# An antibody Fv against a cyanobacterial Hfq-related protein

The starting design was an antibody Fv set against an Hfq-related domain-containing protein from Cyanophyceae. Its structures, and every gain or loss of binding described here, were computed and never checked by experiment.

Target: MSTELDVKLPSFRQLQTLIQEESEVEIKLITNDLLVGKVRWQDNFCICLLDHYDQPTIVWKQAIVFLKPKP

Starting design: VH: EVQLVQSGGDLVQPGGSLRLSCAVSGFTLDNYVMTWVRQAPGRGLEWVSLILVSGKIYYADSVKGRFTISRDNSKNTLYLQMNSLRVEDTAVYYCARIEPPSFGYKKYYYWGQGTLVTVSS VL: DIQMTQSPSALSASVGDRVTITCQASQDVVFFLNWYQQKPGKAPKLLIYDSNKLQTGVPSRFSGGGSGTDFTFTISSLQPEDIATYYCHQDYRIPETFGQGTKVELK

The predicted pose of the binder on its target:
Amino acid sequence: MSTELDVKLPSFRQLQTLIQEESEVEIKLITNDLLVGKVRWQDNFCICLLDHYDQPTIVWKQAIVFLKPKP
Amino acid sequence: EVQLVQSGGDLVQPGGSLRLSCAVSGFTLDNYVMTWVRQAPGRGLEWVSLILVSGKIYYADSVKGRFTISRDNSKNTLYLQMNSLRVEDTAVYYCARIEPPSFGYKKYYYWGQGTLVTVSS
Amino acid sequence: DIQMTQSPSALSASVGDRVTITCQASQDVVFFLNWYQQKPGKAPKLLIYDSNKLQTGVPSRFSGGGSGTDFTFTISSLQPEDIATYYCHQDYRIPETFGQGTKVELK
């Protein structure tokens, strides 16, 4: 399983910047649920989202419709 | 079956100290965010303190430096140590479990029965 | 800190009436707004979480809505057992804050 292309993608790099800046994001899931939190880490398939209580949720990227930085 | 059983409420004089206990059953205390909320007689609800799973602690400004939240995982008991008590601390104190995040999980669903703290001369 | 202001502070209504309570946050709380029912001598009971999600076991006559700073709580047809005080609560930012409460009484 190759990961070389994934780390070069603009989406992967932009998400890494949000992680490094500890930016809050809104995430829309394919279930129509909206999540808000900070992304702690990512890999090829998942992100880890921390809520406002610092509790982690692992979200599969395939389940994300959009991810939007909060102002 | 989740239960939060409170004890330790009393009548104390201003400047006094009191420790409230919240003994939990049906779950492991350190796996959940725990909180204290109080309600002065005839008044609304006021958040007091919480402790995260990580052990990180937050206090309302009105109690900072006087109250200490803690947990004893071996006794499955949450505590609120209240020092330098003031008349305005008179309230029913509730402990509660904050549910894990998202996807149909419930917030502030499990509450203790409340315990009265009265601070008067 | 985020201040929560409920309106009205009290209301009287008849059985079967539609009851609406509003809650205004002083800052954006996104959808992190909850509604509780409290009867005298009892702990608060969660009815609505995350603005519009109905807690398990709560009758469907209760509903919530709104986002950002302006939220509503509605009882579509008031029942005698709904006589209580209702509180909004934001848990977006620490310190968490509650509205001052709305007392609902029978006319």
């Amino acid at each position: 399983m190759s990961t070389e292309l994934d780390v070069k993608l603009p989406s992967f790099r932009q998400l890494q910047t949000l992680i490094q800046e500890e930016s809050e994001v809104e995430i829309k899931l394919i279930t129509n649920d909206l999540l808000v939190g900070k992304v702690r880490w990512q890999d090829n398939f998942c992100i880890c989202l921390l809520d406002h209580y610092d509790q982690p949720t692992i979200v599969w990227k395939q389940a994300i419709v959009f991810l939007k930085p909060k102002p | 079956e989740v239960q939060l059983v409170q004890s330790g409420g009393d009548l104390v004089q201003p400047g006094g100290s009191l420790r409230l206990s919240c003994a939990v059953s049906g779950f492991t205390l350190d796996n959940y965010v725990m909180t204290w909320v109080r309600q002065a007689p005839g008044r609304g609800l006021e958040w007091v303190s919480l402790i995260l799973v990580s052990g990180k602690i937050y206090y309302a400004d009105s109690v900072k430096g006087r109250f200490t939240i803690s947990r004893d995982n071996s006794k499955n008991t949450l505590y609120l140590q209240m020092n330098s008590l003031r008349v305005e601390d008179t309230a029913v104190y509730y402990c509660a479990r904050i549910e894990p995040p998202s996807f149909g999980y419930k917030k502030y669903y499990y509450w203790g029965q409340g315990t009265l703290v009265t601070v008067s001369s | 800190d985020i201040q929560m202001t409920q309106s009205p502070s009290a209301l009287s209504a008849s059985v079967g009436d539609r009851v609406t309570i509003t809650c205004q946050a002083s800052q954006d709380v996104v959808f992190f707004l909850n509604w509780y029912q409290q009867k005298p001598g009892k702990a608060p009971k969660l009815l609505i979480y995350d603005s519009n999600k109905l807690q398990t076991g709560v009758p469907s006559r209760f509903s919530g809505g709104g986002s950002g700073t302006d939220f509503t709580f509605t009882i579509s047809s008031l029942q005698p057992e709904d006589i209580a005080t209702y509180y909004c609560h934001q848990d977006y930012r620490i310190p968490e804050t509650f509205g001052q409460g709305t007392k609902v009484e029978l006319k």

Binder residues are marked HC (heavy chain) or LC (light chain) and numbered sequentially along each chain; unmarked residues belong to the target.

HC V33, HC L50, HC L52 and HC I98 gathered around Y53, in a target loop, while HC F103 reached L29. LC F31 and LC F32 covered the strand residue V36 and nearby side chains. Salt bridges joined LC D28 to K70 and LC R93 to E24. Each mutant was compared with the reference, the best design up to that point, initially this one.

## 1. HC E99Q and LC E96Q

HC E99 had no steady target contact, and LC E96 hydrogen-bonded to Y53. Changing both to glutamine was expected to help, and the mutant became the reference.

HC Q99 still made no lasting contact. LC Q96 kept the hydrogen bond, and LC D91 now both bonded to and packed against Y53. Shedding negative charge may have suited a site containing the acidic D51 and D54.

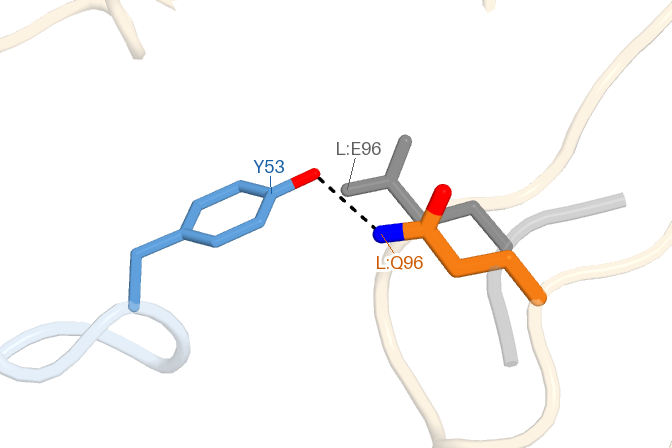
LC E96Q beside target Y53, with the old side chain gray, the new one orange and target residues blue. Each close-up shows one of several predicted models, with close polar atoms joined by dashes; the text follows the consensus of the predictions, so the two can differ.

## 2. HC K56T and LC V30H

HC K56 formed a salt bridge with D54, while LC V30 grazed E26, V36 and K70. The pair was expected to hurt and was dropped.

LC H30 hydrogen-bonded to E24 and K70 and packed on V36 and K70, but HC T56 lost touch with the target. The salt bridge may have been worth more than the new contacts.

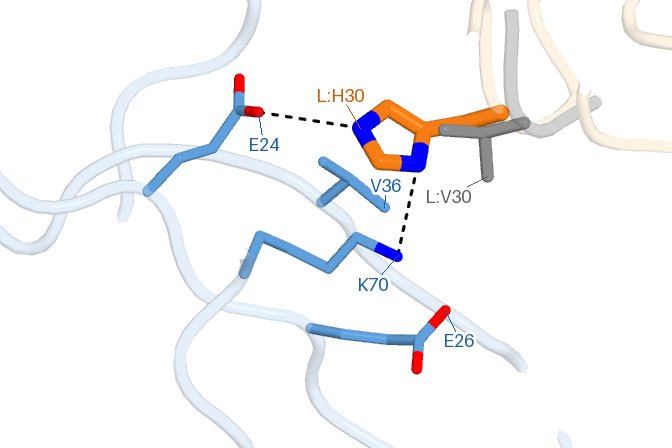
LC V30H among target E24, E26, V36 and K70.

## 3. HC F103I and HC Y105K

HC F103 rested on L29; HC Y105 had no steady partner. Little change was expected from these mutations, so the reference stayed.

HC I103 only brushed T57, HC K105 found no partner, and HC P100 settled against Q55. The aromatic contact with L29 appeared dispensable.

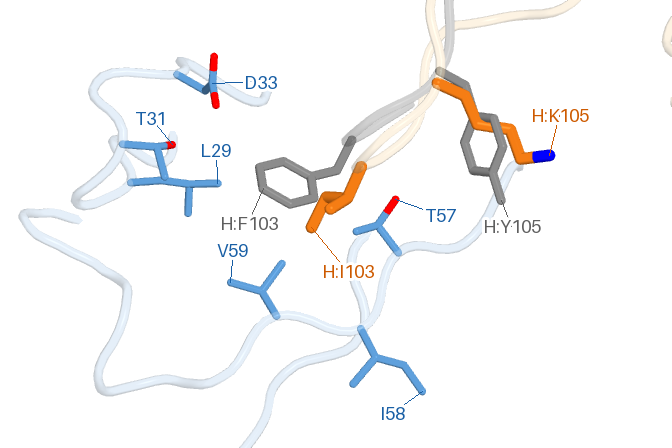
HC F103I and HC Y105K with target L29, T31, D33, T57, I58 and V59.

## 4. HC V33T and HC I98E

Both original side chains packed against Y53. Replacing them was expected to hurt badly, and neither mutation was kept.

The mutant could not be placed on the target with confidence. A hydroxyl and a carboxylate were probably poor substitutes for hydrocarbon around the aromatic ring.

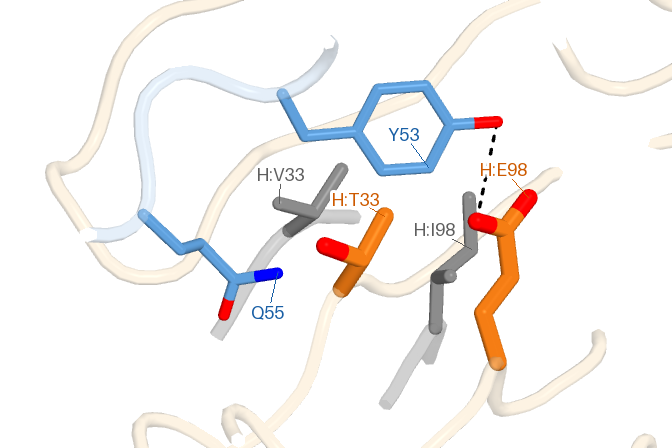
HC V33T and HC I98E near target Y53 and Q55.

## 5. HC L52I and LC Y92E

HC L52 lay against Y53 and D54, and LC Y92 packed on and hydrogen-bonded to E24. This combination was expected to hurt and was set aside.

HC I52 retained its contacts, but LC E92 brought negative charge up to E24, and LC D28 now lay near the acidic E26. LC F32 and LC D91 lost their hold on H52. Repulsion likely compounded the loss of the tyrosine's bond.

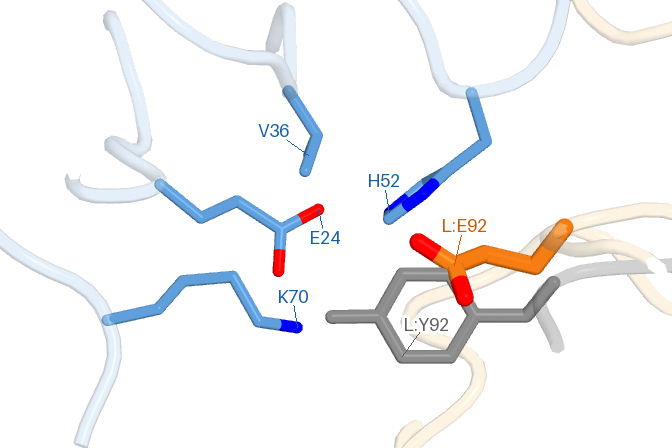
LC Y92E with target E24, V36, H52 and K70.

## 6. HC Y109L and LC F32L

HC Y109 skimmed Y53, while LC F32 spanned V36 and H52. Two leucines in their place were expected to hurt, leaving the reference unchanged.

HC L109 made no steady contact, and LC L32 reached only V36. A phenyl ring may have been needed to cover both neighbours.

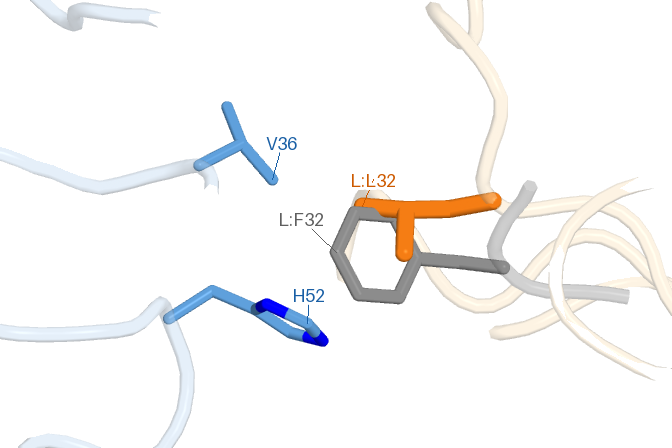
LC F32L beside target V36 and H52.

## 7. HC I98F and LC Y92I

HC I98 packed on Y53, and LC Y92 held E24. The mutations were expected to hurt severely and were discarded.

HC F98 still met Y53, but LC I92, unable to bond to E24, merely grazed V36, H52 and Y53. As in mutant 5, LC F32 and LC D91 let go of H52, suggesting that the tyrosine helped position the light chain. Crowding by HC F98 may also have contributed.

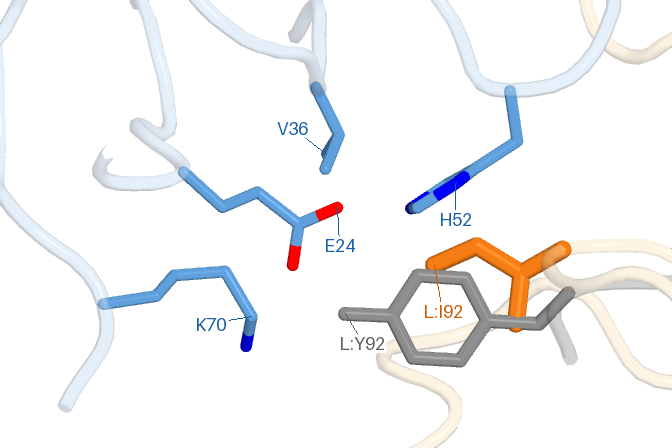
LC Y92I with target E24, V36, H52 and K70.

## 8. LC F31Y and LC I94Y

LC F31 lay over L34 and V36, whereas LC I94 had no steady contact. The two tyrosines were expected to help, and both entered the reference.

LC Y31 gave up V36 but stayed on L34 and hydrogen-bonded to its backbone. LC Y94 bonded to the backbone of H52. Their hydroxyls probably satisfied exposed main-chain groups, though the share of each was unresolved.

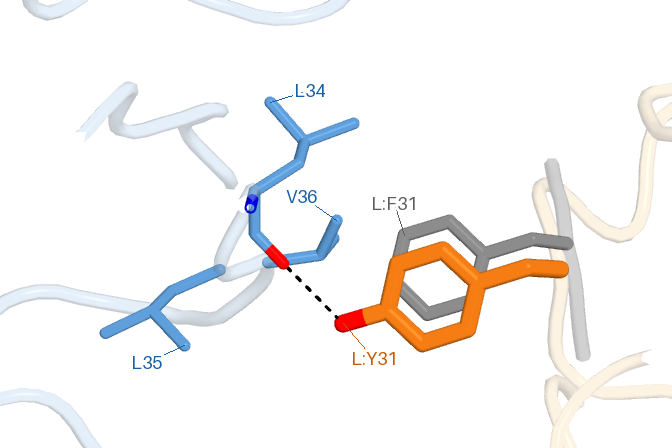
LC F31Y against target L34, L35 and V36.

## 9. HC F103P and HC Y105K

In the current reference HC F103 packed on D33, and HC Y105 remained without a partner. This pair was expected to help and was carried forward.

HC P103 packed on L35, and HC K105 lightly touched Q55. Nearby, HC P101 gained a backbone hydrogen bond to Q55, and HC K107 bonded to Y53. Proline may have steadied CDR-H3 in a complementary shape. The same lysine had accompanied no gain in mutant 3, which hinted at the proline, although the light chain had changed since.

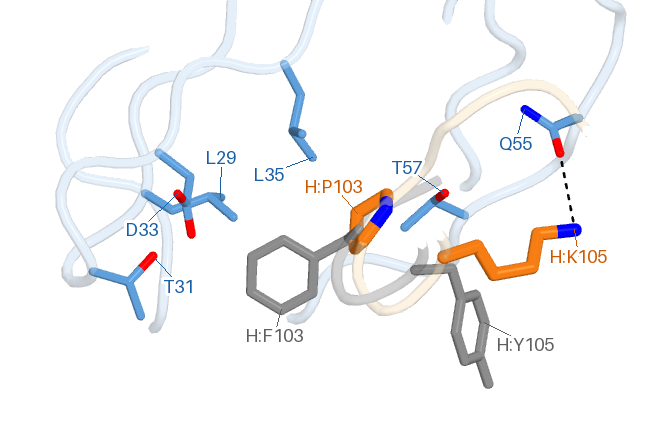
HC F103P and HC Y105K with target L29, T31, D33, L35, Q55 and T57.

## 10. HC K56F and HC P101Y

HC K56 paired with D54, and the HC P101 backbone bonded to Q55. Aromatic rings at these positions were expected to hurt and were not adopted.

HC F56 made no steady contact, echoing the salt bridge loss in mutant 2. HC Y101 kept the backbone bond, but HC P103 left L35 and HC K107 lost Y53, perhaps because the loop had loosened.

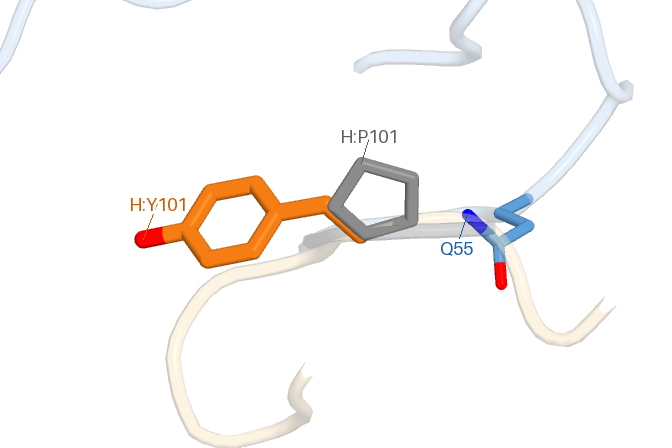
HC P101Y beside target Q55.

## 11. HC L52M and HC S102F

HC L52 packed on Y53 and D54; HC S102 just reached Q55. The mutations were expected to hurt, and the reference stood.

HC M52 preserved the packing, while HC F102 found no partner. The bonds from HC P101 to Q55 and HC K107 to Y53 disappeared, so the bulky ring may have distorted CDR-H3.

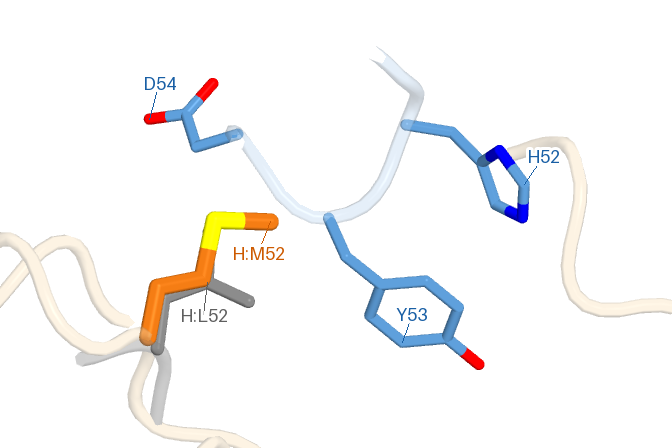
HC L52M with target H52, Y53 and D54.

## 12. LC D91I and LC Y92N

LC D91 bonded to H52 through the backbone and both bonded to and packed on Y53; LC Y92 engaged E24. Changing them together was expected to hurt greatly, and the mutant was dropped.

LC I91 kept only the packing, and LC N92 bonded to H52 instead of E24. HC K56 left D54 and approached the like-charged K38, while HC P103 and HC K107 lost their partners. Disrupting the polar network of CDR-L3 apparently shifted the whole interface.

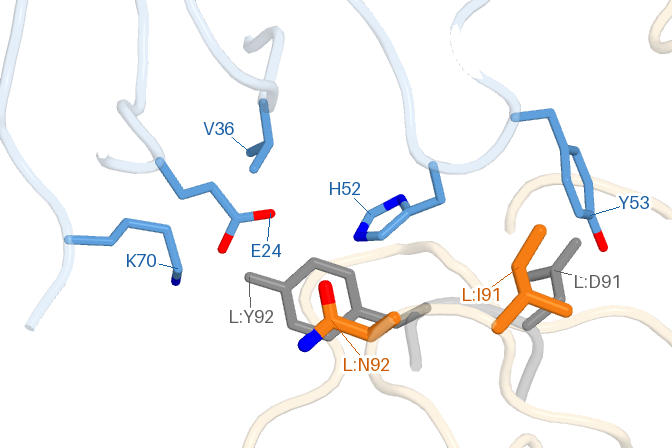
LC D91I and LC Y92N with target E24, V36, H52, Y53 and K70.

## 13. HC P100L and LC F32H

HC P100 lay against Y53 and Q55, and LC F32 against V36 and H52. These mutations were expected to hurt by a wide margin and were not retained.

HC L100 kept both contacts, yet HC P103 lost L35 and HC K107 lost Y53. LC H32 held only H52, the converse of the leucine in mutant 6. A looser loop and incomplete coverage of V36 and H52 may both have mattered.

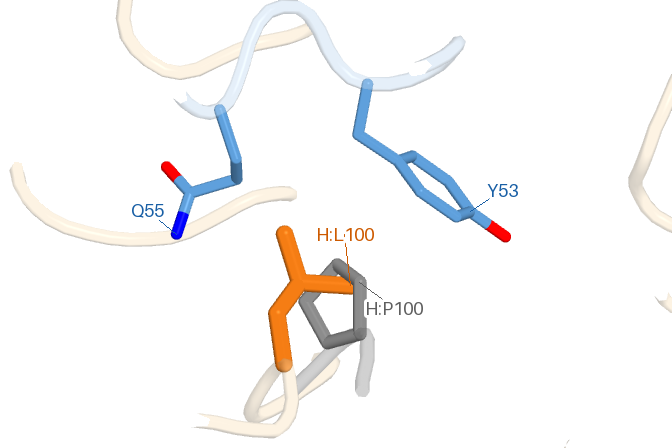
HC P100L beside target Y53 and Q55.

## 14. HC L50F and LC V30I

HC L50 by now only grazed Y53, and LC V30 brushed E26, L34, V36 and K70. Enlarging both was expected to hurt substantially, so the reference was kept.

HC F50 came no more firmly against Y53. LC I30 packed on V36 and K70, but HC P101, HC P103 and HC K107 all lost their contacts. The extra bulk may have nudged the target away from CDR-H3.

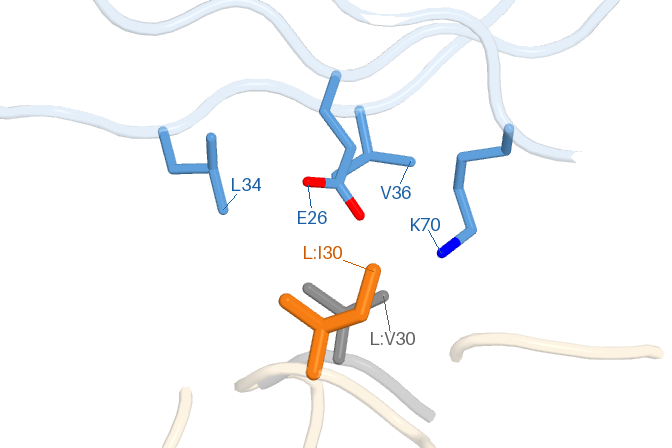
LC V30I among target E26, L34, V36 and K70.

## 15. HC L52F and LC R93F

HC L52 packed on Y53 and D54, and LC R93 formed a salt bridge with E24. The two phenylalanines were expected to hurt and were left out.

HC F52 maintained the packing, but LC F93 had no steady contact. The bridges from HC K56 to D54 and LC D28 to K70 also broke. Lost charge pairing was the likeliest cost.

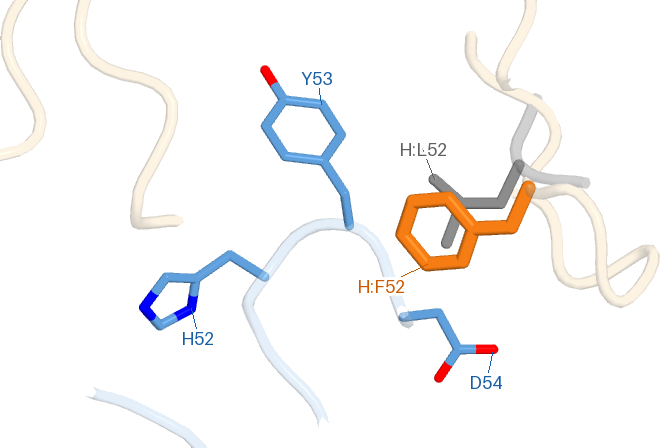
HC L52F with target H52, Y53 and D54.

## What the target wanted

The best design was mutant 9, carrying HC E99Q, HC F103P, HC Y105K, LC F31Y, LC I94Y and LC E96Q. It had a confidently modelled interface and was predicted to bind far better than the start.

Final design: VH: EVQLVQSGGDLVQPGGSLRLSCAVSGFTLDNYVMTWVRQAPGRGLEWVSLILVSGKIYYADSVKGRFTISRDNSKNTLYLQMNSLRVEDTAVYYCARIQPPSPGKKKYYYWGQGTLVTVSS VL: DIQMTQSPSALSASVGDRVTITCQASQDVVYFLNWYQQKPGKAPKLLIYDSNKLQTGVPSRFSGGGSGTDFTFTISSLQPEDIATYYCHQDYRYPQTFGQGTKVELK

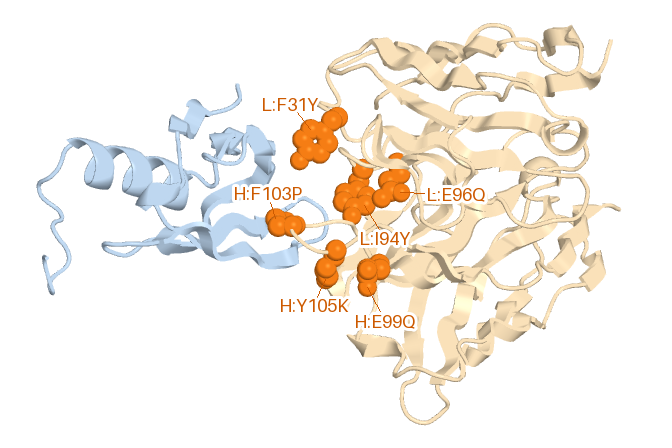
The final complex, with the target pale blue, the binder pale orange and side chains differing from the start as orange spheres.

Because mutations came in pairs, preferences at single positions remained inferences. The predictions favored enclosing Y53 with nonpolar HC V33, HC L52 and HC P100, and offering it hydrogen bonds from HC K107, LC D91 and LC Q96. Beside it, they favored LC F32 across V36 and H52, LC Y31 and LC Y94 reaching the backbones of L34 and H52, and a proline-rich CDR-H3 against Q55 and L35. Charged target residues were best met by complementary partners: HC K56 for D54, LC D28 for K70, and LC R93 with LC Y92 for E24.

The predictions argued against polar replacements for the hydrocarbon around Y53, an acid facing E24, broken salt bridges and the loss of LC Y92. Added bulk at LC V30, HC L50 or HC S102 also appeared only in mutants expected to hurt, even where it made new contacts.